Scientist: A methionine sits midway along a strand of our target, the tRNA threonylcarbamoyladenosine biosynthesis protein TsaE from unclassified Chloroflexota. Facing it is a 91-residue minibinder.

The target: MSTTLDRLERAVPSRDADATRRLGSALASKARAGDVIALYGELGAGKTQLAKGFAKGLGVQQTVNSPSFVLMAEYPGRLPLFHLDLYRLADASEALAGGLLDERQAEGVTVIEWADRLAGALPAARLDVTLEGTGDDPREIRIQARDDSYVRFLEAAS

The starting binder: SLRIHFKIFNRVRDAAYELFPPGEKIAVELYHDPDEDSAVVSVIKDDGSAILIHVKDGEVTMDVKNRELIPEEAIDELLQTAIDTQDELLR

A model of the two together, with the target as the first chain:
């Protein structure tokens, strides 16, 4: 079935990087303090484009990068943006013990690229965003509210 | 280690928020190289200035971009925060 049978999920086509960034900005309009947005998808699927759009939607002025070595960043915006890129994360347990998921994140919104690297350590209440497609091809972006309080994000994804 | 690098990041971030006036827009980044077990903690201001704290092999060093735009006492405090944090954790 291609139809959505669950009020907790949407599938959104995205034609190009600009459309992916606009979706990110639309999602950001619904962000509240303490929100967690987990991004999934293969290398080149558009996770960073969505994160850039999200940052722009929060009014972040700095360039949000996806260098494989920038593990965590905090940017000022309408809410503080905590951006994690776990692509090169070698040891999740050591990172968690050092404060990768910090209590200060409750004051802003956390966007996690390569969120599968944290598996069971992810907060249960979150938004899951899965990007499918690579290269210049269109994307299919699946948005799943993992808690009722995240359903408001699905409204932005219309 | 990632543990030490994250703790330095967190403490430098907190210190930066205390040292710069309310309303200044400050970004803080943790760059980590797992191959060299090294890190750079960057405090980036919206006027184009930045403080880059390099952590490798038990050594802490600092580079400053557009240094004239940053109070010297803030530079000194951030460096000392990173050094003190590493010394406490490496004992």
């Amino acid at each position: 079935m291609s139809t959505t049978l669950d009020r907790l999920e949407r599938a959104v086509p995205s034609r190009d990087a600009d459309a992916t960034r606009r979706l990110g900005s639309a999602l950001a309009s619904k962000a509240r303090a303490g929100d967690v947005i987990a991004l999934y998808g293969e290398l080149g699927a558009g996770k960073t484009q969505l994160a850039k759009g999200f940052a722009k939607g929060l009014g972040v002025q700095q360039t949000v990068n996806s260098p494989s070595f920038v593990l965590m960043a905090e940017y000022p915006g309408r809410l503080p943006l905590f951006h994690l890129d776990l692509y090169r994360l070698a040891d999740a347990s050591e990172a968690l013990a050092g404060g990768l998921l910090d209590e200060r994140q409750a004051e802003g919104v956390t966007v996690i690229e390569w969120a599968d690297r944290l598996a069971g350590a992810l907060p249960a209440a979150r938004l899951d965003v899965t990007l499918e497609g690579t290269g210049d091809d269109p994307r299919e972006i699946r948005i799943q509210a993992r808690d009722d309080s995240y359903v408001r994000f699905l409204e932005a994804a219309s | 280690s990632l543990r030490i690098h994250f703790k330095i990041f967190n403490r430098v971030r907190d210190a930066a928020y205390e040292l710069f006036p309310p309303g200044e827009k400050i970004a803080v980044e943790l760059y980590h190289d797992p191959d060299e077990d090294s890190a750079v903690v960057s405090v980036i201001k919206d006027d184009g200035s930045a403080i880059l704290i390099h952590v490798k092999d038990g050594e802490v060093t600092m580079d400053v971009k557009n240094r004239e735009l940053i109070p010297e006492e803030a530079i000194d405090e951030l460096l000392q925060t990173a050094i003190d944090t590493q010394d406490e954790l490496l004992r």

How do they meet?

Colleague: The binder's first strand pairs with the strand carrying that methionine, M72, while its first helix lies across M72 and the target's E94 to R104 stretch. All structures and outcomes here are computed predictions, plausible but unmeasured. Of the residues we discuss, those numbered above 60 are the target's and the rest the binder's.

Scientist: Helix residue R3 rests against A97 and G98, and strand residue D33 grazes R88. What happens to binding with R3K+D33S?

Colleague: It likely stays put, so the start remains the running best. K3 adds contact with E94, while S33, P34 and D35 let go of R88, perhaps an even trade.

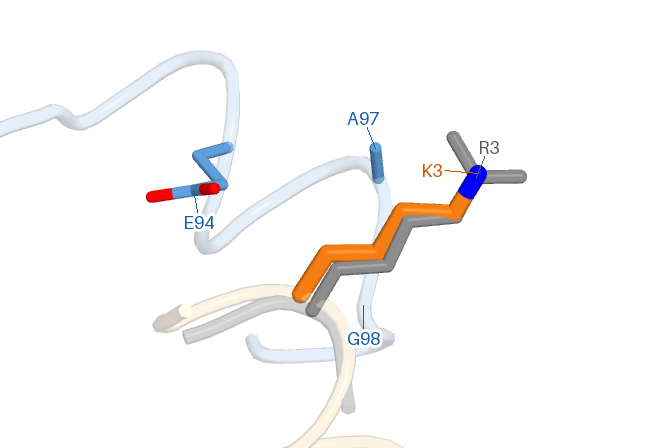
R3K beside E94, A97 and G98, with the old side chain gray, the new one orange and target residues blue. In every panel, a dashed line is a polar contact in that particular model; some don't hold up in repeat predictions, and the text doesn't count them.

Scientist: Helix residue F6 touches L71, M72, A95, G98 and L100; H32 pairs with F69 and touches L71. Following F6M+H32M, how does the binder compare?

Colleague: It is predicted to bind better and becomes the running best. M6 trades A95 for G99, and M32 keeps histidine's contacts. A flexible side chain may suit the hydrophobic patch, though either change could be responsible.

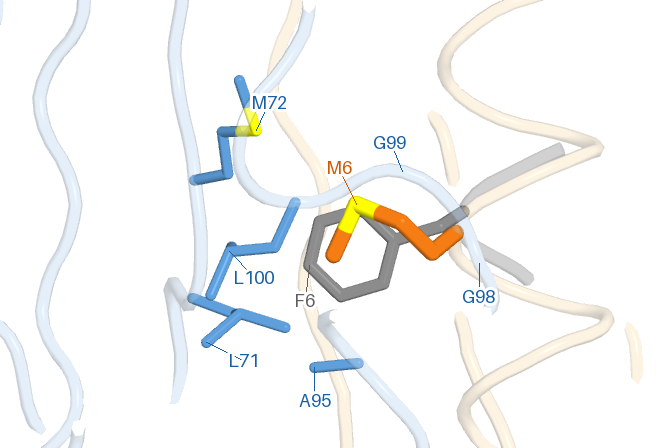
F6M among target L71, M72, A95 and L100.

Scientist: R3 now touches E94 too, while strand residue E29 touches A73 and hydrogen-bonds to Y75. Would R3Y+E29F lose grip?

Colleague: No, its modelled grip stays the same, and neither change is kept. Y3 loses E94; F29 packs against Y75, possibly offsetting the lost hydrogen bond.

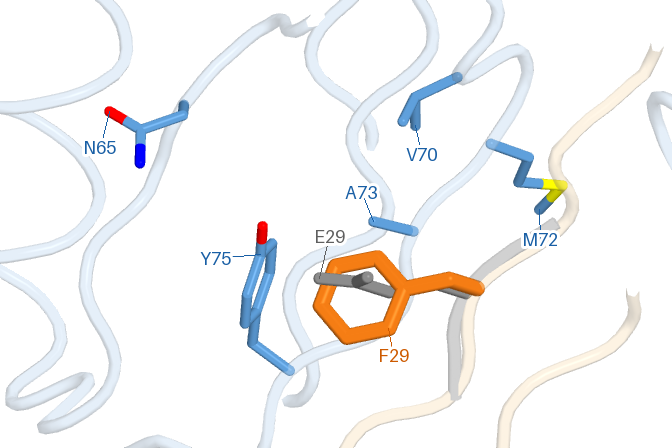
E29F beside target A73 and Y75.

Scientist: M6 occupies the hydrophobic patch, and helix residue R13 salt-bridges E74 and D102. Will M6H+R13Y engage the target more strongly?

Colleague: No, far less strongly, by prediction. H6 hydrogen-bonds to G99's backbone but leaves L71 and M72, and Y13 forms neither salt bridge. Both losses plausibly matter.

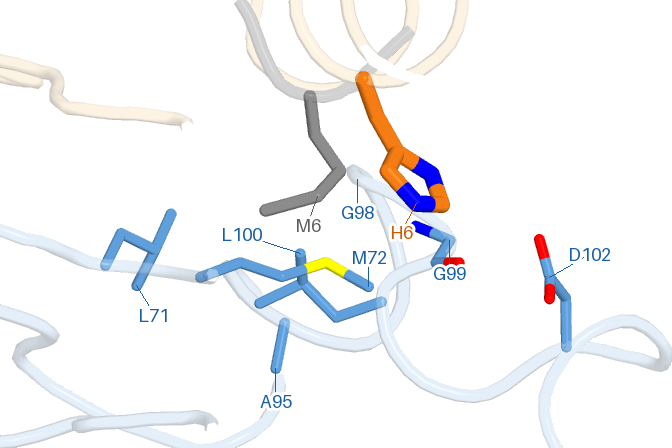
M6H among target L71, M72, G99 and L100.

Scientist: Helix residue K7 touches G98, strand residue Y31 touches F69 and V70, and M32 meets F69 and L71. What's K7A+Y31E+M32H likely to do to binding?

Colleague: Likely enhance it, making this the running best. A7 has no steady contact, and E31 and H32 retain only F69, but M6 gains A95 and L30 packs against M72. These contacts don't clearly explain the gain.

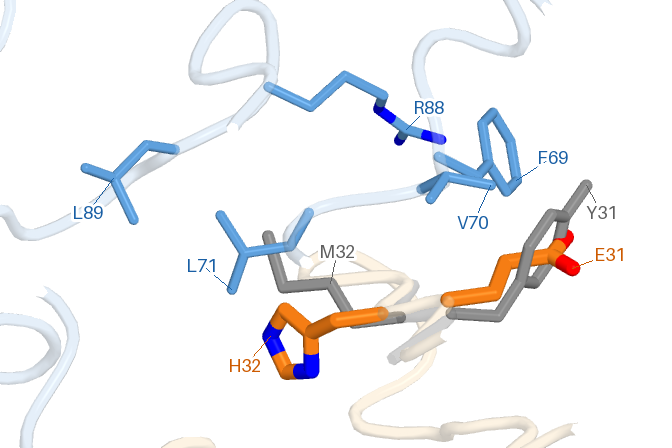
Y31E+M32H beside target F69, V70 and L71.

Scientist: On the strand, A27 touches Q62 and Y75, while L30 pairs with the backbone of L71 and M72. After A27S+L30Q, is binding more or less avid?

Colleague: Much less avid, the prediction suggests. S27 keeps alanine's contacts; Q30 keeps the pairing but loses the packing against M72, which probably prefers a nonpolar neighbor.

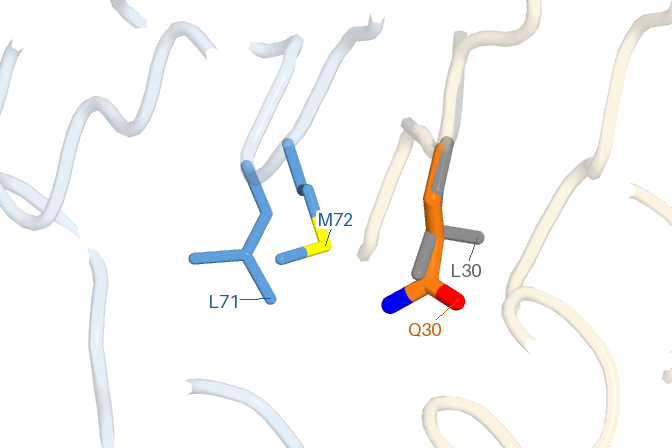
L30Q beside target L71 and M72.

Scientist: Loop residue K25 touches P76 and makes a backbone hydrogen bond to Q62; E31 touches F69. What happens with K25Y+E31N?

Colleague: Binding likely holds level, and the running best stands. Y25 hydrogen-bonds to E74, but R13 and Y17 lose their bonds to it, perhaps cancelling the benefit. N31 only brushes the target.

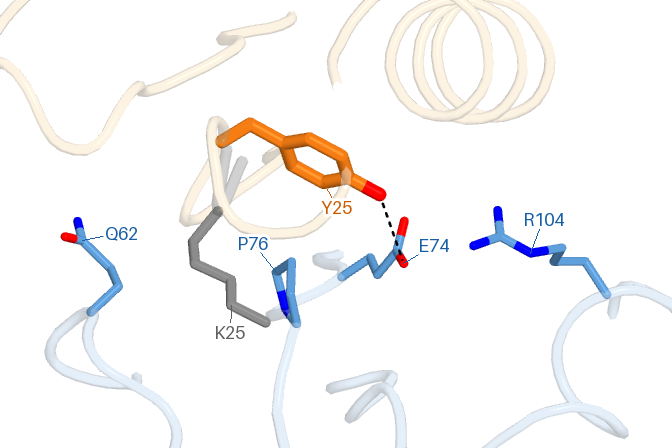
K25Y near target Q62, E74 and P76.

Scientist: K25 meets Q62 and P76, V28 pairs with E74's backbone, and D33 now touches F69 and salt-bridges R88. How does K25T+V28R+D33Y compare with the running best?

Colleague: It is expected to bind worse. R28 salt-bridges E74, but T25 nearly loses contact, and the bridges from positions 33 and 35 to R88 disappear, which may outweigh that gain.

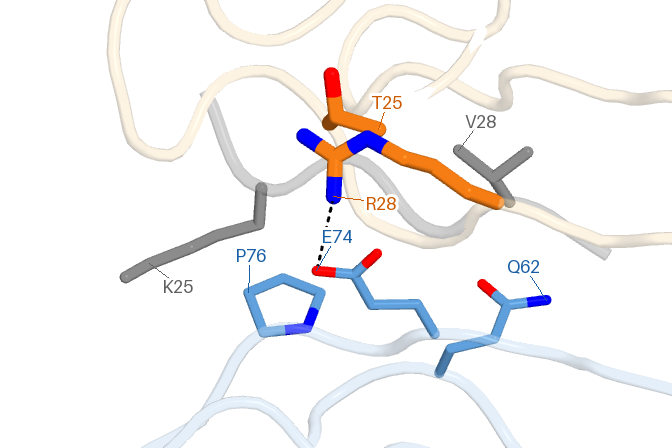
V28R+K25T near target Q62, E74 and P76.

Scientist: A27 lies against Q62 and Y75, and D33 against F69 and R88. Would A27Y+D33V lose grip?

Colleague: Yes, its predicted grip loosens greatly. Y27 keeps the same neighbors, but E29 loses its bond to Y75, and V33 cannot bridge R88. Crowding at 27 or the lost charge could be responsible.

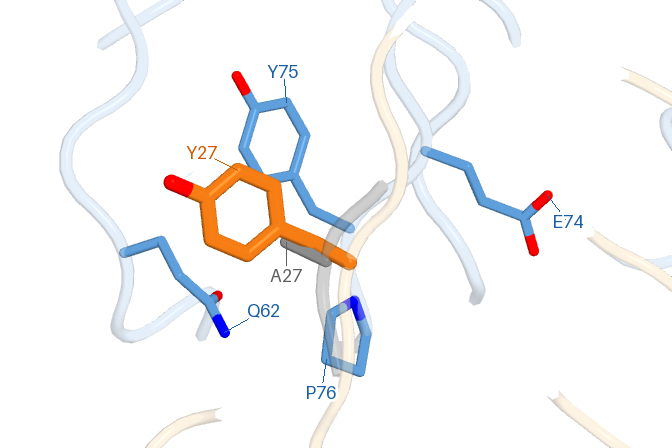
A27Y beside target Q62 and Y75.

Scientist: R3 currently touches just E94, and loop residue D46 skims Q62. Will R3Y+D46E engage more strongly?

Colleague: No, about as strongly in the model, so neither is kept. Y3 makes a backbone hydrogen bond to E94 and touches A97 and G98; E46 reaches Q61. Position 3 seems tolerant.

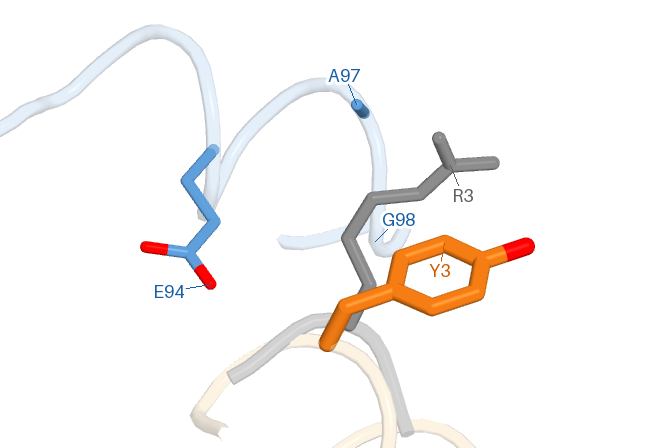
R3Y beside target E94, A97 and G98.

Scientist: L30 packs against M72, and H32 pairs with F69. What's L30Y+H32E likely to do to binding?

Colleague: Likely diminish it. Both keep their backbone pairing and add contact with L71, so their contacts don't explain the drop. Tyrosine's bulk or the added charge may fit poorly.

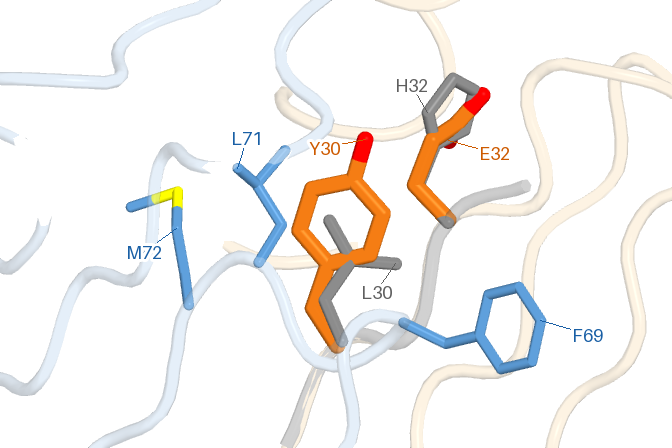
L30Y+H32E beside target F69, L71 and M72.

Scientist: R3 leans on E94, and L30 on M72. After R3K+L30N, does the design bind more or less avidly?

Colleague: Far less avidly, as computed. K3 adds A97 and G98, but neither N30 nor M6 packs against M72. Since R3K was tolerated in another combination, suspicion falls on the polar asparagine.

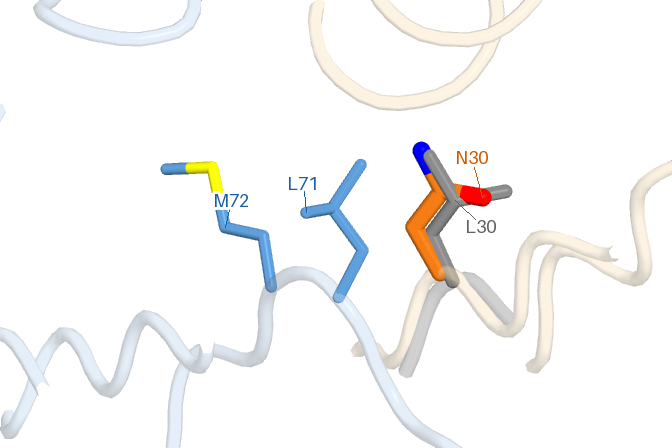
L30N beside target L71 and M72.

Scientist: E29 touches A73 and hydrogen-bonds to Y75, next to L30 on M72. What happens to binding with E29N+L30Y?

Colleague: It likely falls steeply. Y30 again contacts L71 and M72, while N29 hardly reaches the target. Losing Y75 may compound a poor fit at 30.

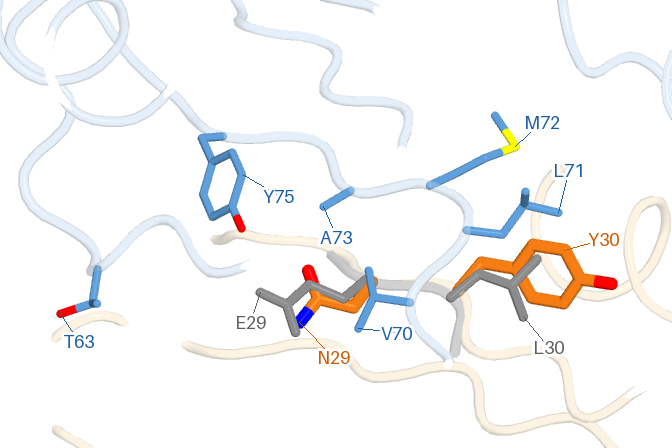
E29N+L30Y along target L71, M72, A73 and Y75.

Scientist: At the helix tip, L2 touches E94 and A95, with a backbone hydrogen bond to E94; strand residue I26 grazes Q62, E74 and P76. How does L2R+I26L compare?

Colleague: Predicted binding is much worse than the running best's. R2 leaves E94 and A95 for L89, while L26 stays peripheral, suggesting that leucine's packing matters.

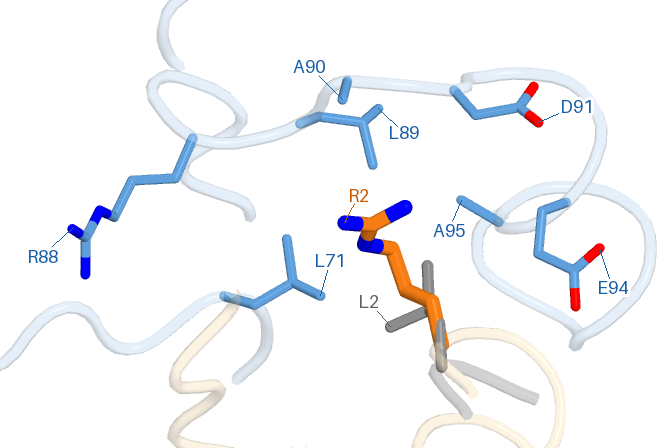
L2R near target L89, E94 and A95.

Scientist: With L2 on E94 and A95, and E29 on A73 and Y75, would L2K+E29D lose grip?

Colleague: Yes, its grip is expected to loosen sharply. No reliable bound arrangement emerges, so contacts can't explain why.

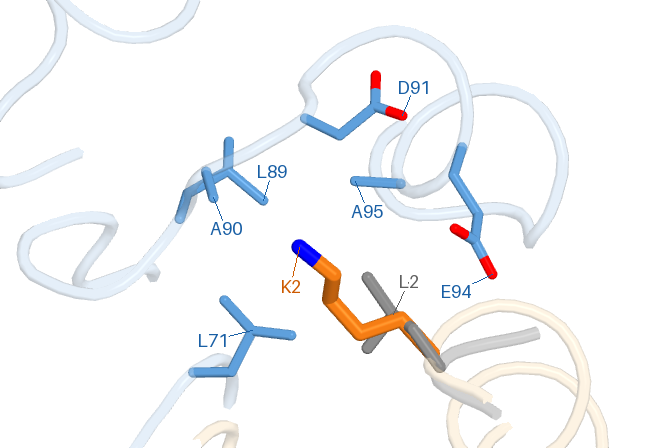
L2K with target L89, E94 and A95.

Scientist: M6 touches M72, A95 and G98 through L100, while V28 only pairs with E74's backbone. Will M6I+V28F engage more strongly?

Colleague: Yes, more strongly by prediction, and both are kept. I6 adds L71, F28 packs against E74, and R13 regains its bridge to D102. Fuller packing may explain it, though neither change is isolated.

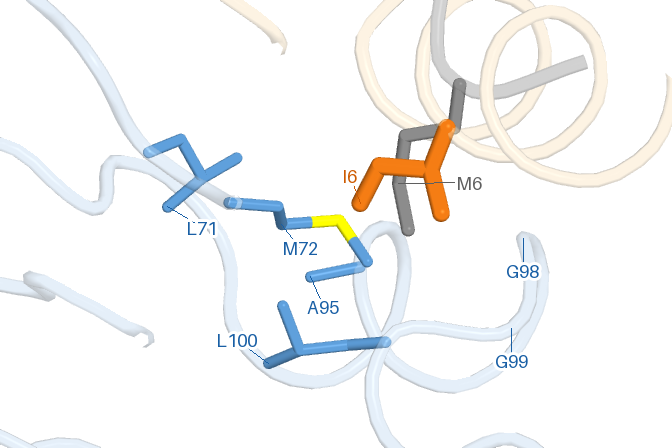
M6I among target L71, M72, A95 and L100.

Scientist: Which design is best overall?

Colleague: That one, which differs from the start by F6I+K7A+V28F+Y31E and is predicted to bind far better: SLRIHIAIFNRVRDAAYELFPPGEKIAFELEHDPDEDSAVVSVIKDDGSAILIHVKDGEVTMDVKNRELIPEEAIDELLQTAIDTQDELLR

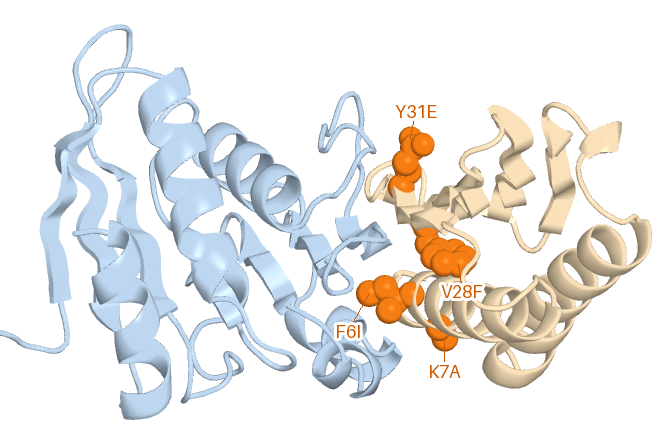
The final complex, with the target pale blue, the binder pale orange and side chains differing from the start as orange spheres.

Scientist: What does this target want from a binder?

Colleague: The predictions favor a strand whose positions 28, 30 and 32 pair with the target's backbone from F69 to E74, with nonpolar side chains around M72: leucine at 30 and isoleucine or methionine at 6. They also favor leucine at 2 against E94 and A95, a small residue at 27, and enough reach at 29 to meet Y75. Phenylalanine at 28 and glutamate at 31 belong to the best design, as do salt bridges from R13 to E74 and D102 and from D35 to R88. Position 3 accepts variety.

They disfavor polar residues or tyrosine at 30, positive charge at 2, bulk at 27, shortened side chains at 29, and histidine at 6 combined with losing R13. Because the changes come in groups, each single-position preference remains an inference.